Client: The target is an EF-hand domain-containing protein from Owenia fusiformis. Its site mixes greasy helical surfaces with loops and charged side chains, so a nanobody must cover nonpolar surface without stranding polar groups.

Target: MTGNAQDIPSEKKLRDFPITWLRKNLTIIIAHDIDHDGYPGYNDFMTIAQRLIKHGNVKGKAADDVIEFFRSYAKPPKDGARSEIMGKRSLGEFVTAAWKAEHNPGVIDLLRSKYSRMFKIFDLDSSGYITFDEYLVFWRVYDLDLRFAKMQFDYMDTDGDGKISEEEFVNAAVDYYTSLDADTPNRFYGPLINY

Starting nanobody: QVQLVESGGGLVQAGGSLRLSCAASGYIDNILRVGWFRQAPGKEREGVAAMNWDDDDTLYADSVKGRFTISRDKGKNTVYLQMDSLKPEDTATYYCAAETLIFPFFFTLQWGQGTQVTVSS

Computed backbone of the complex, before any changes:
Amino acid sequence: MTGNAQDIPSEKKLRDFPITWLRKNLTIIIAHDIDHDGYPGYNDFMTIAQRLIKHGNVKGKAADDVIEFFRSYAKPPKDGARSEIMGKRSLGEFVTAAWKAEHNPGVIDLLRSKYSRMFKIFDLDSSGYITFDEYLVFWRVYDLDLRFAKMQFDYMDTDGDGKISEEEFVNAAVDYYTSLDADTPNRFYGPLINY
Amino acid sequence: QVQLVESGGGLVQAGGSLRLSCAASGYIDNILRVGWFRQAPGKEREGVAAMNWDDDDTLYADSVKGRFTISRDKGKNTVYLQMDSLKPEDTATYYCAAETLIFPFFFTLQWGQGTQVTVSS
């Protein structure tokens, strides 16, 4: 499928979105776009899984569970009909779609469920908490600047007990996606992409 | 879940016209794009036309540009494919597909069951 020589996708101007919200969502895209083709795809999610197994020293059935978790979110080809008309998005189209999704209560429940499962994956010793050492695995998996990991960890540790509960982790993730607070210190996926 | 029902297929002579319809129902708030695909026997399914759910932007395969027009009726949540100047090579099963957002940056395609279009010489 090819459009005209000049395909002009319909999109909101990026500056129409609250700037901090926009920067957070762009940072999510970049963190997941390992192969830098503009969208997280199957290969990106499989690379994330491989990094988690490596950096988390995950073995056996637990490694299989990590692989299946990330495979379950990859978009499978339906019958070899991968149409560029349906599968490729501009950055503006992606953030517009994210905005619509994050303002739908049903999608918020799915997001909470995803991060609850992710919490359990990174809770490597199954203690019910993520320690700072376990949290660093998350930052290594997404190739985030480790110098800032402690700041975000302490932000999420709202009761100050030196570890992250599932509730703290999931709440921080959902807040990262949805908050319109321009001054939010939440850096769930590391420092926000630049100016 | 989004549910898609196609209609309007049939037999038509070369040079004729058909209009396909795709009624979308269920949870439609997360539809981003709707498109038409087609599959001839022995060939892979190919994209024909698509449009964004929220605006008028459309895309067409080169092979149908100028002959096919995608449109929609927002009041009925229905997308149409007007097919004019039909040729025998347009013979295929035509499928409606909706791209839906499951959660941020994760998309899936939902497919209708298809409707047959046959163009005779």

Consultant: All structures and outcomes here are computed predictions, with no binding measurements behind them. Numbering is sequential along each chain, not an antibody scheme. The best design so far is the baseline; initially that is the starting nanobody, which has no reliable placement on the target.

Client: So there are no contacts to go on. What does D29S/F103L, in CDR1 and CDR3, do?

Consultant: Predicted affinity is about unchanged. Removing a charge and an aromatic ring leaves the placement uncertain, and neither replacement is kept.

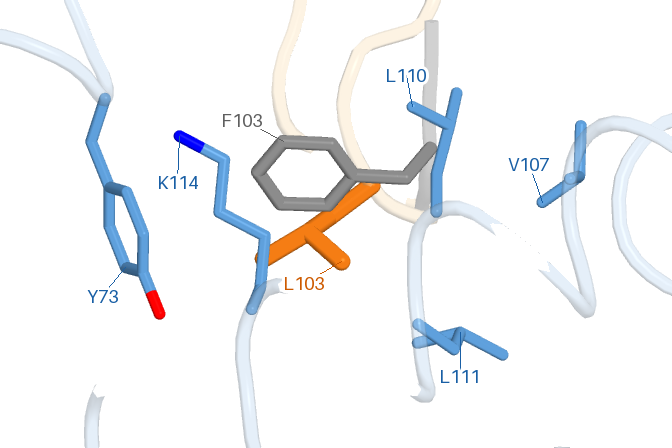
F103L is shown near target Tyr73, Leu110 and Leu111, with the old side chain gray, the new one orange and target residues blue. These views use one predicted model apiece and draw its polar contacts as dashes; the description keeps to bonds found in a majority of the models.

Client: And F103W/F106V, at two CDR3 phenylalanines with no defined partners?

Consultant: Predicted affinity stays level. Enlarging one ring and removing the other still gives no dependable pose, so the baseline stands.

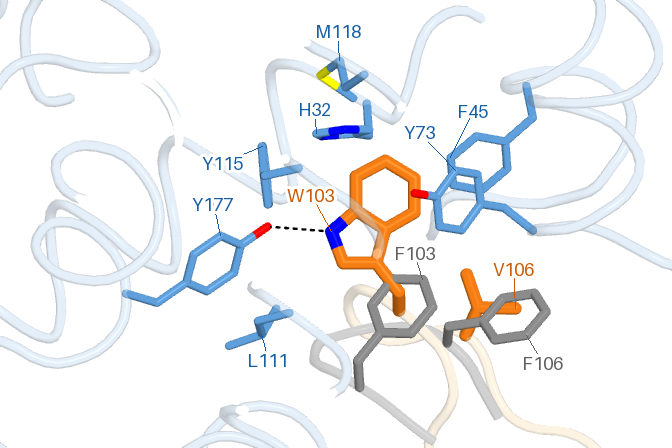
F103W/F106V is shown with target Phe45, Tyr73 and Leu111.

Client: What about L101P/F103L, also in that unplaced CDR3?

Consultant: Predicted affinity increases greatly, making this the baseline. Binder Pro101 rests against target Lys100 and Ala101, with a backbone hydrogen bond to Asn104, while binder Leu103 meets target Leu110 and Leu111. Proline may restrict the loop to a shape that presents leucine to this greasy patch. F103L does not suffice alongside D29S, but proline is not tried alone, so both may matter.

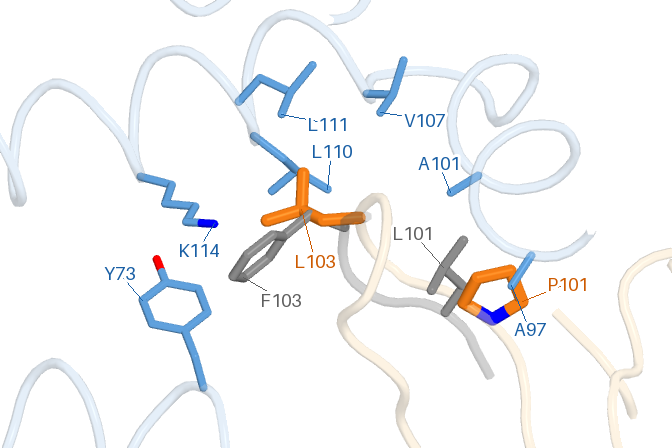
L101P/F103L is shown with target Ala101, Leu110 and Leu111.

Client: In CDR1, Arg33 forms a salt bridge with target Glu93 and hydrogen bonds to the target backbone at Met86, Gly87 and Lys88. How does R33Y fare?

Consultant: Predicted affinity decreases. The nanobody sits differently, its tyrosine just grazing target Ser72. Tyrosine probably cannot replace arginine's combination of positive charge and multiple hydrogen-bond donors, and Arg33 stays.

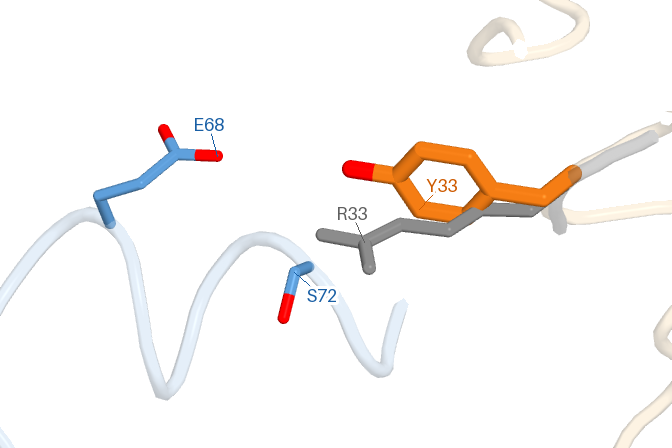
R33Y is shown near target Glu68 and Ser72, with the old binder laid onto the new pose.

Client: Take I102P/L109F in CDR3. Ile102 brushes target Ala101, Asn104, Val107 and Leu110, and binder Leu109 brushes target Met86.

Consultant: There is little change in predicted affinity, and the baseline stays. The new phenylalanine lies against target Pro77, Arg82 and Met86, while the proline makes only light contact. Binder Tyr27 gains target Pro105, but binder Phe37 loses target Ile85, among other exchanges that may cancel out.

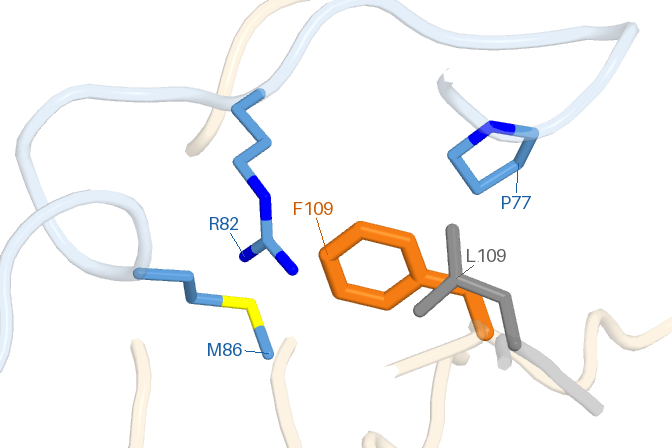
L109F is shown with target Pro77, Arg82 and Met86.

Client: What of A50Y/F105R? Ala50 in CDR2 touches target Met86, and Phe105 in CDR3 sits among target Ile28, Ile29, Phe94 and Ala98.

Consultant: Predicted affinity decreases sharply, and no reliable pose survives. Burying arginine's charge among nonpolar groups is probably costly, though tyrosine could also crowd the target loop. Both are dropped.

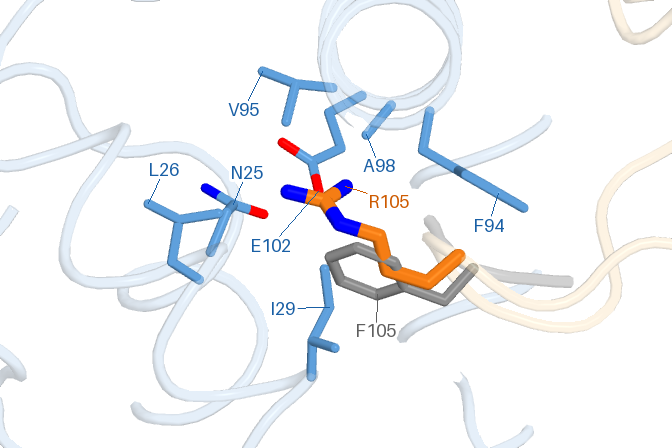
F105R is shown with target Ile29, Phe94 and Ala98.

Client: D54I/D55L removes two CDR2 acids. Asp54 pairs with target Lys100, while Asp55 lies near the like charge of target Glu93. What happens?

Consultant: This trial decreases predicted affinity and is set aside. The isoleucine contacts target Ser10, which the leucine hardly reaches. Losing the salt bridge plausibly outweighs any relief from repulsion.

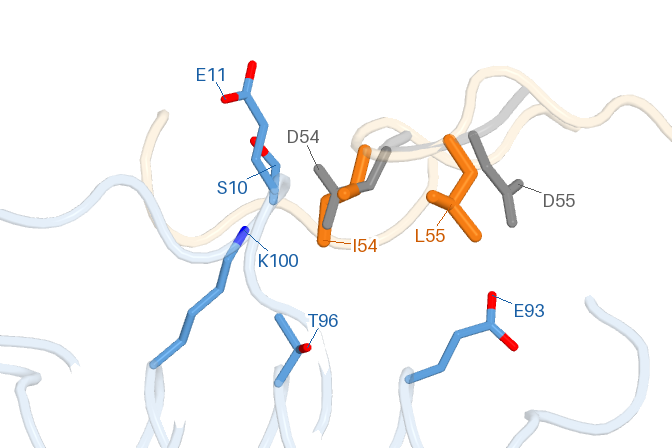
D54I/D55L is shown with target Ser10, Glu93 and Lys100.

Client: And D55E/L103I, changing that same Asp55 and the leucine against target Leu110 and Leu111?

Consultant: Predicted affinity holds about steady, as does the baseline. The glutamate forms a salt bridge with target Lys13, and the isoleucine keeps both leucine partners, suggesting that patch accepts either isomer. The contacts do not explain why the new bridge brings no net gain.

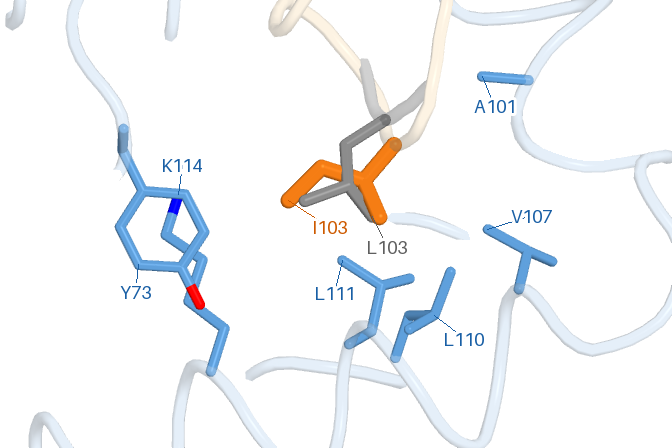
L103I is shown with target Leu110 and Leu111.

Client: N30T/L103A alters that leucine too, plus CDR1 Asn30, which skims target Lys100 and Asn104. The result?

Consultant: A large decrease in predicted affinity, so neither is kept. The threonine meets target Asn104, but the alanine scarcely reaches target Leu111 and Tyr177. The pose shifts, and CDR1 loses backbone hydrogen bonds to target Lys100. Alanine may be too short for the patch, although its effect is not isolated.

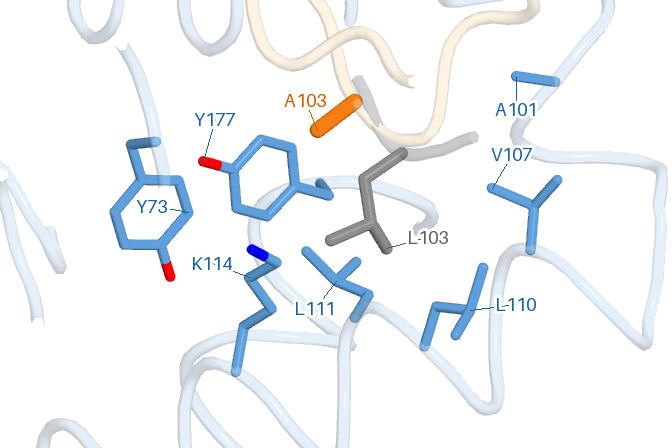
L103A is shown with target Leu110, Leu111 and Tyr177.

Client: How about P101G/L103I? The proline contacts target Lys100, Ala101 and Asn104, and the leucine has its same partners.

Consultant: Predicted affinity decreases steeply, the placement becomes uncertain, and the baseline stands. Since L103I is tolerated alongside D55E, glycine is the likelier cause: it offers no side chain for packing and lets the loop adopt many more shapes.

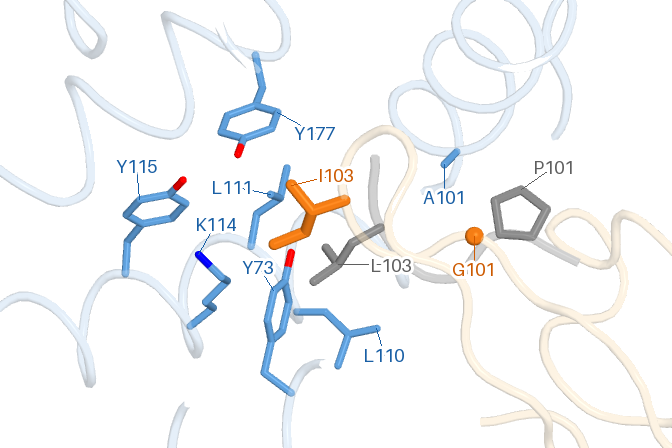
P101G/L103I is shown with target Ala101, Leu110 and Leu111.

Client: Binder Phe106 leans on target Tyr73. What does F106R do?

Consultant: It increases predicted affinity and joins the baseline. Arginine keeps the Tyr73 contact and adds a hydrogen bond to the backbone of target Ser72. Its long side chain seems to preserve packing while offering a polar tip.

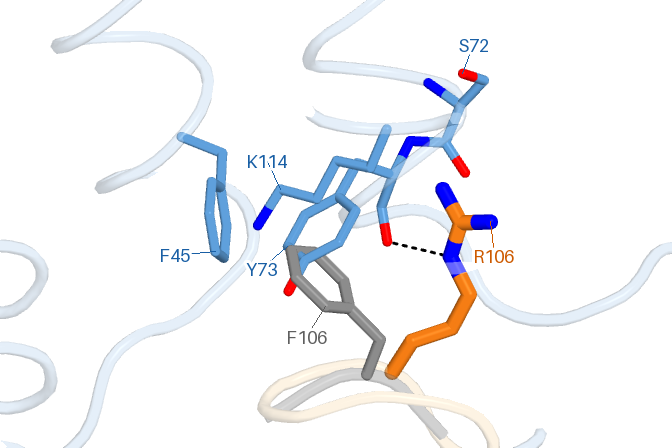
F106R is shown with target Ser72 and Tyr73.

Client: Consider G35L/F105Y. Gly35 in CDR1 just reaches target Ile85, while binder Phe105 now nestles among target Ile28, Ile29, His32, Pro40, Phe45, Tyr73 and Phe94.

Consultant: Predicted affinity decreases, so both are discarded. The leucine presses on target Ile85, and the tyrosine hydrogen-bonds to target Asn25 but leaves several of phenylalanine's neighbours. Binder Arg33 also loses its salt bridge. Either the added bulk or the hydroxyl could be disturbing the fit.

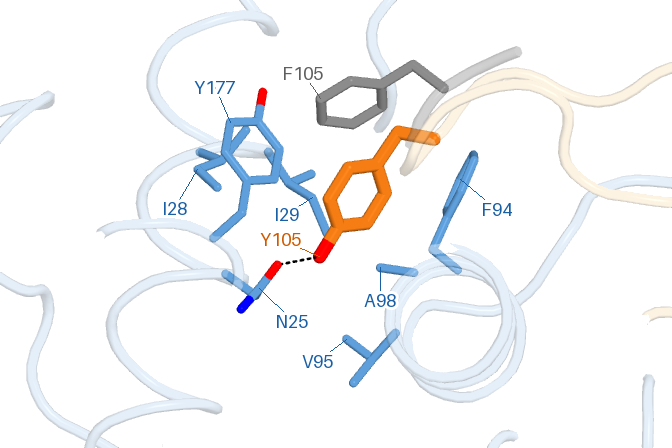
F105Y is shown with target Asn25, Ile28, Ile29 and Phe94.

Client: And I102L, where the CDR3 isoleucine lightly touches target Ala101, Asn104 and Leu110?

Consultant: Predicted affinity hardly moves, and isoleucine stays. Leucine settles against target Leu110, but binder Pro104 loses target Ala98, perhaps an even trade.

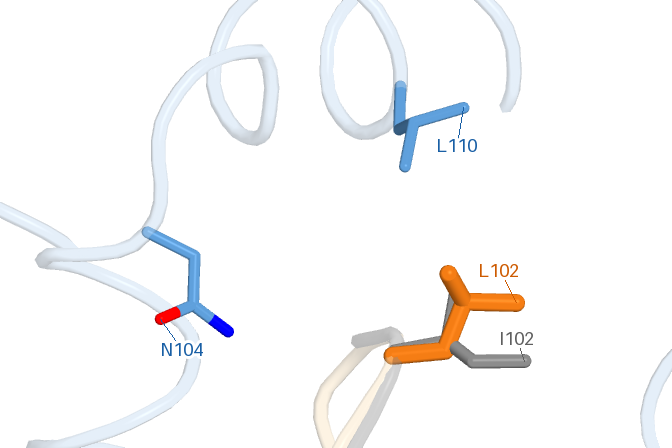
I102L is shown with target Asn104 and Leu110.

Client: What does R33Y do on this baseline? The arginine holds the same target backbone and Glu93, and also lies against target Ile85.

Consultant: Again predicted affinity decreases, and arginine is retained. The tyrosine rests on target Ser72 in a different pose, supporting the idea that Arg33 helps orient the nanobody.

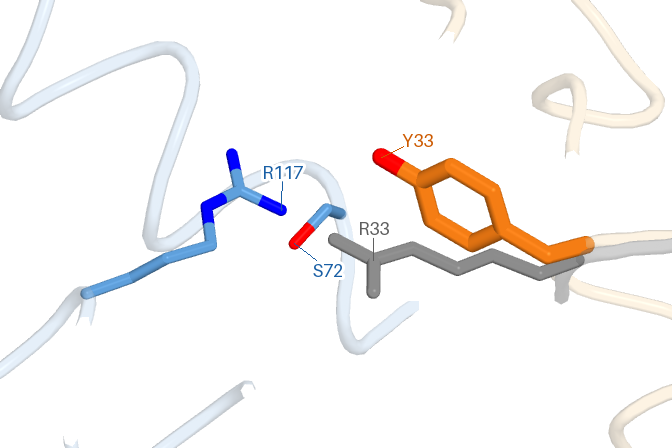
R33Y is shown near target Ser72 and Arg117, with the old binder laid onto the new pose.

Client: What about D55T/P101V? The aspartate now grazes target Pro9 and Ser10, and the proline still meets target Lys100, Ala101 and Asn104.

Consultant: Predicted affinity increases, and both enter the baseline. The threonine contacts target Glu11. The valine keeps proline's contacts, including the backbone hydrogen bond, and adds target Ala97. The proline ring thus appears dispensable, perhaps because branched valine also limits backbone freedom. Either replacement could supply the gain.

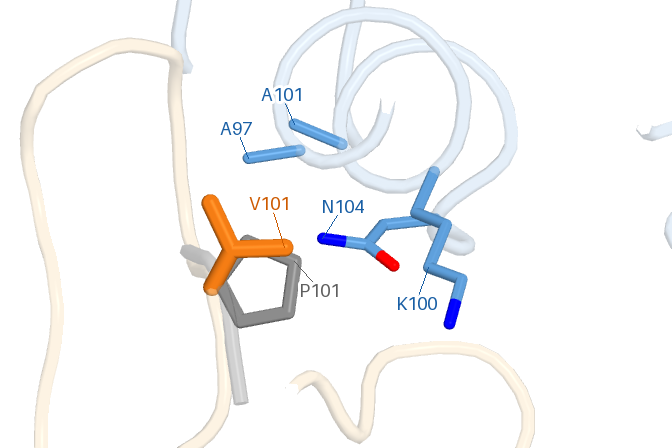
P101V is shown with target Ala97, Lys100, Ala101 and Asn104.

Client: And G35L/D57N? Binder Gly35 still skims target Ile85, and CDR2 Asp57 has no consistent partner.

Consultant: Predicted affinity decreases greatly, so neither is kept. In a different pose, the leucine brushes target Leu110 and the asparagine hydrogen-bonds to target Glu68. Both trials containing G35L lose ground, hinting at limited room there, though neither isolates it.

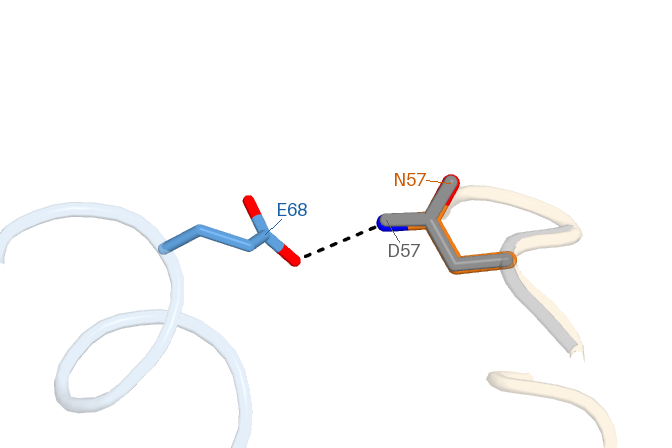
D57N is shown near target Glu68, with the old binder laid onto the new pose.

Client: Which design is best overall?

Consultant: The one carrying D55T/L101V/F103L/F106R relative to the start, with far higher predicted affinity and a confidently modelled interface.

Final nanobody: QVQLVESGGGLVQAGGSLRLSCAASGYIDNILRVGWFRQAPGKEREGVAAMNWDTDDTLYADSVKGRFTISRDKGKNTVYLQMDSLKPEDTATYYCAAETVILPFRFTLQWGQGTQVTVSS

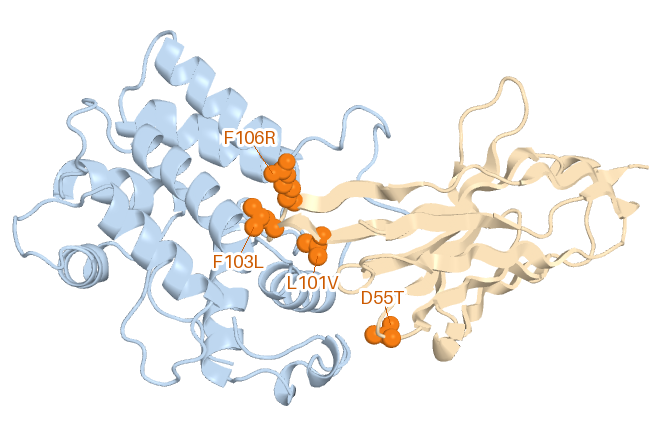
The final complex is shown with the target pale blue, the binder pale orange and side chains that differ from the start as orange spheres.

Client: So what does this target want from a binder?

Consultant: The predictions favor a largely nonpolar CDR3 against the target helices: compact valine or proline at 101, leucine or isoleucine at 103, and phenylalanine at 105. Arginine suits 106 beside target Tyr73, although its Ser72 hydrogen bond is absent from the final model.

Around that core, they favor binder Arg33 for the target's loop backbone and Glu93, binder Asp54 for target Lys100, and possibly threonine at 55. Binder positions 102 and 109 appear more forgiving.

They disfavor tyrosine at 33. On the less certain evidence of paired replacements, they also argue against glycine at 101, alanine at 103, a charge or hydroxyl at 105, bulk at 35 or 50, and greasy side chains at both 54 and 55.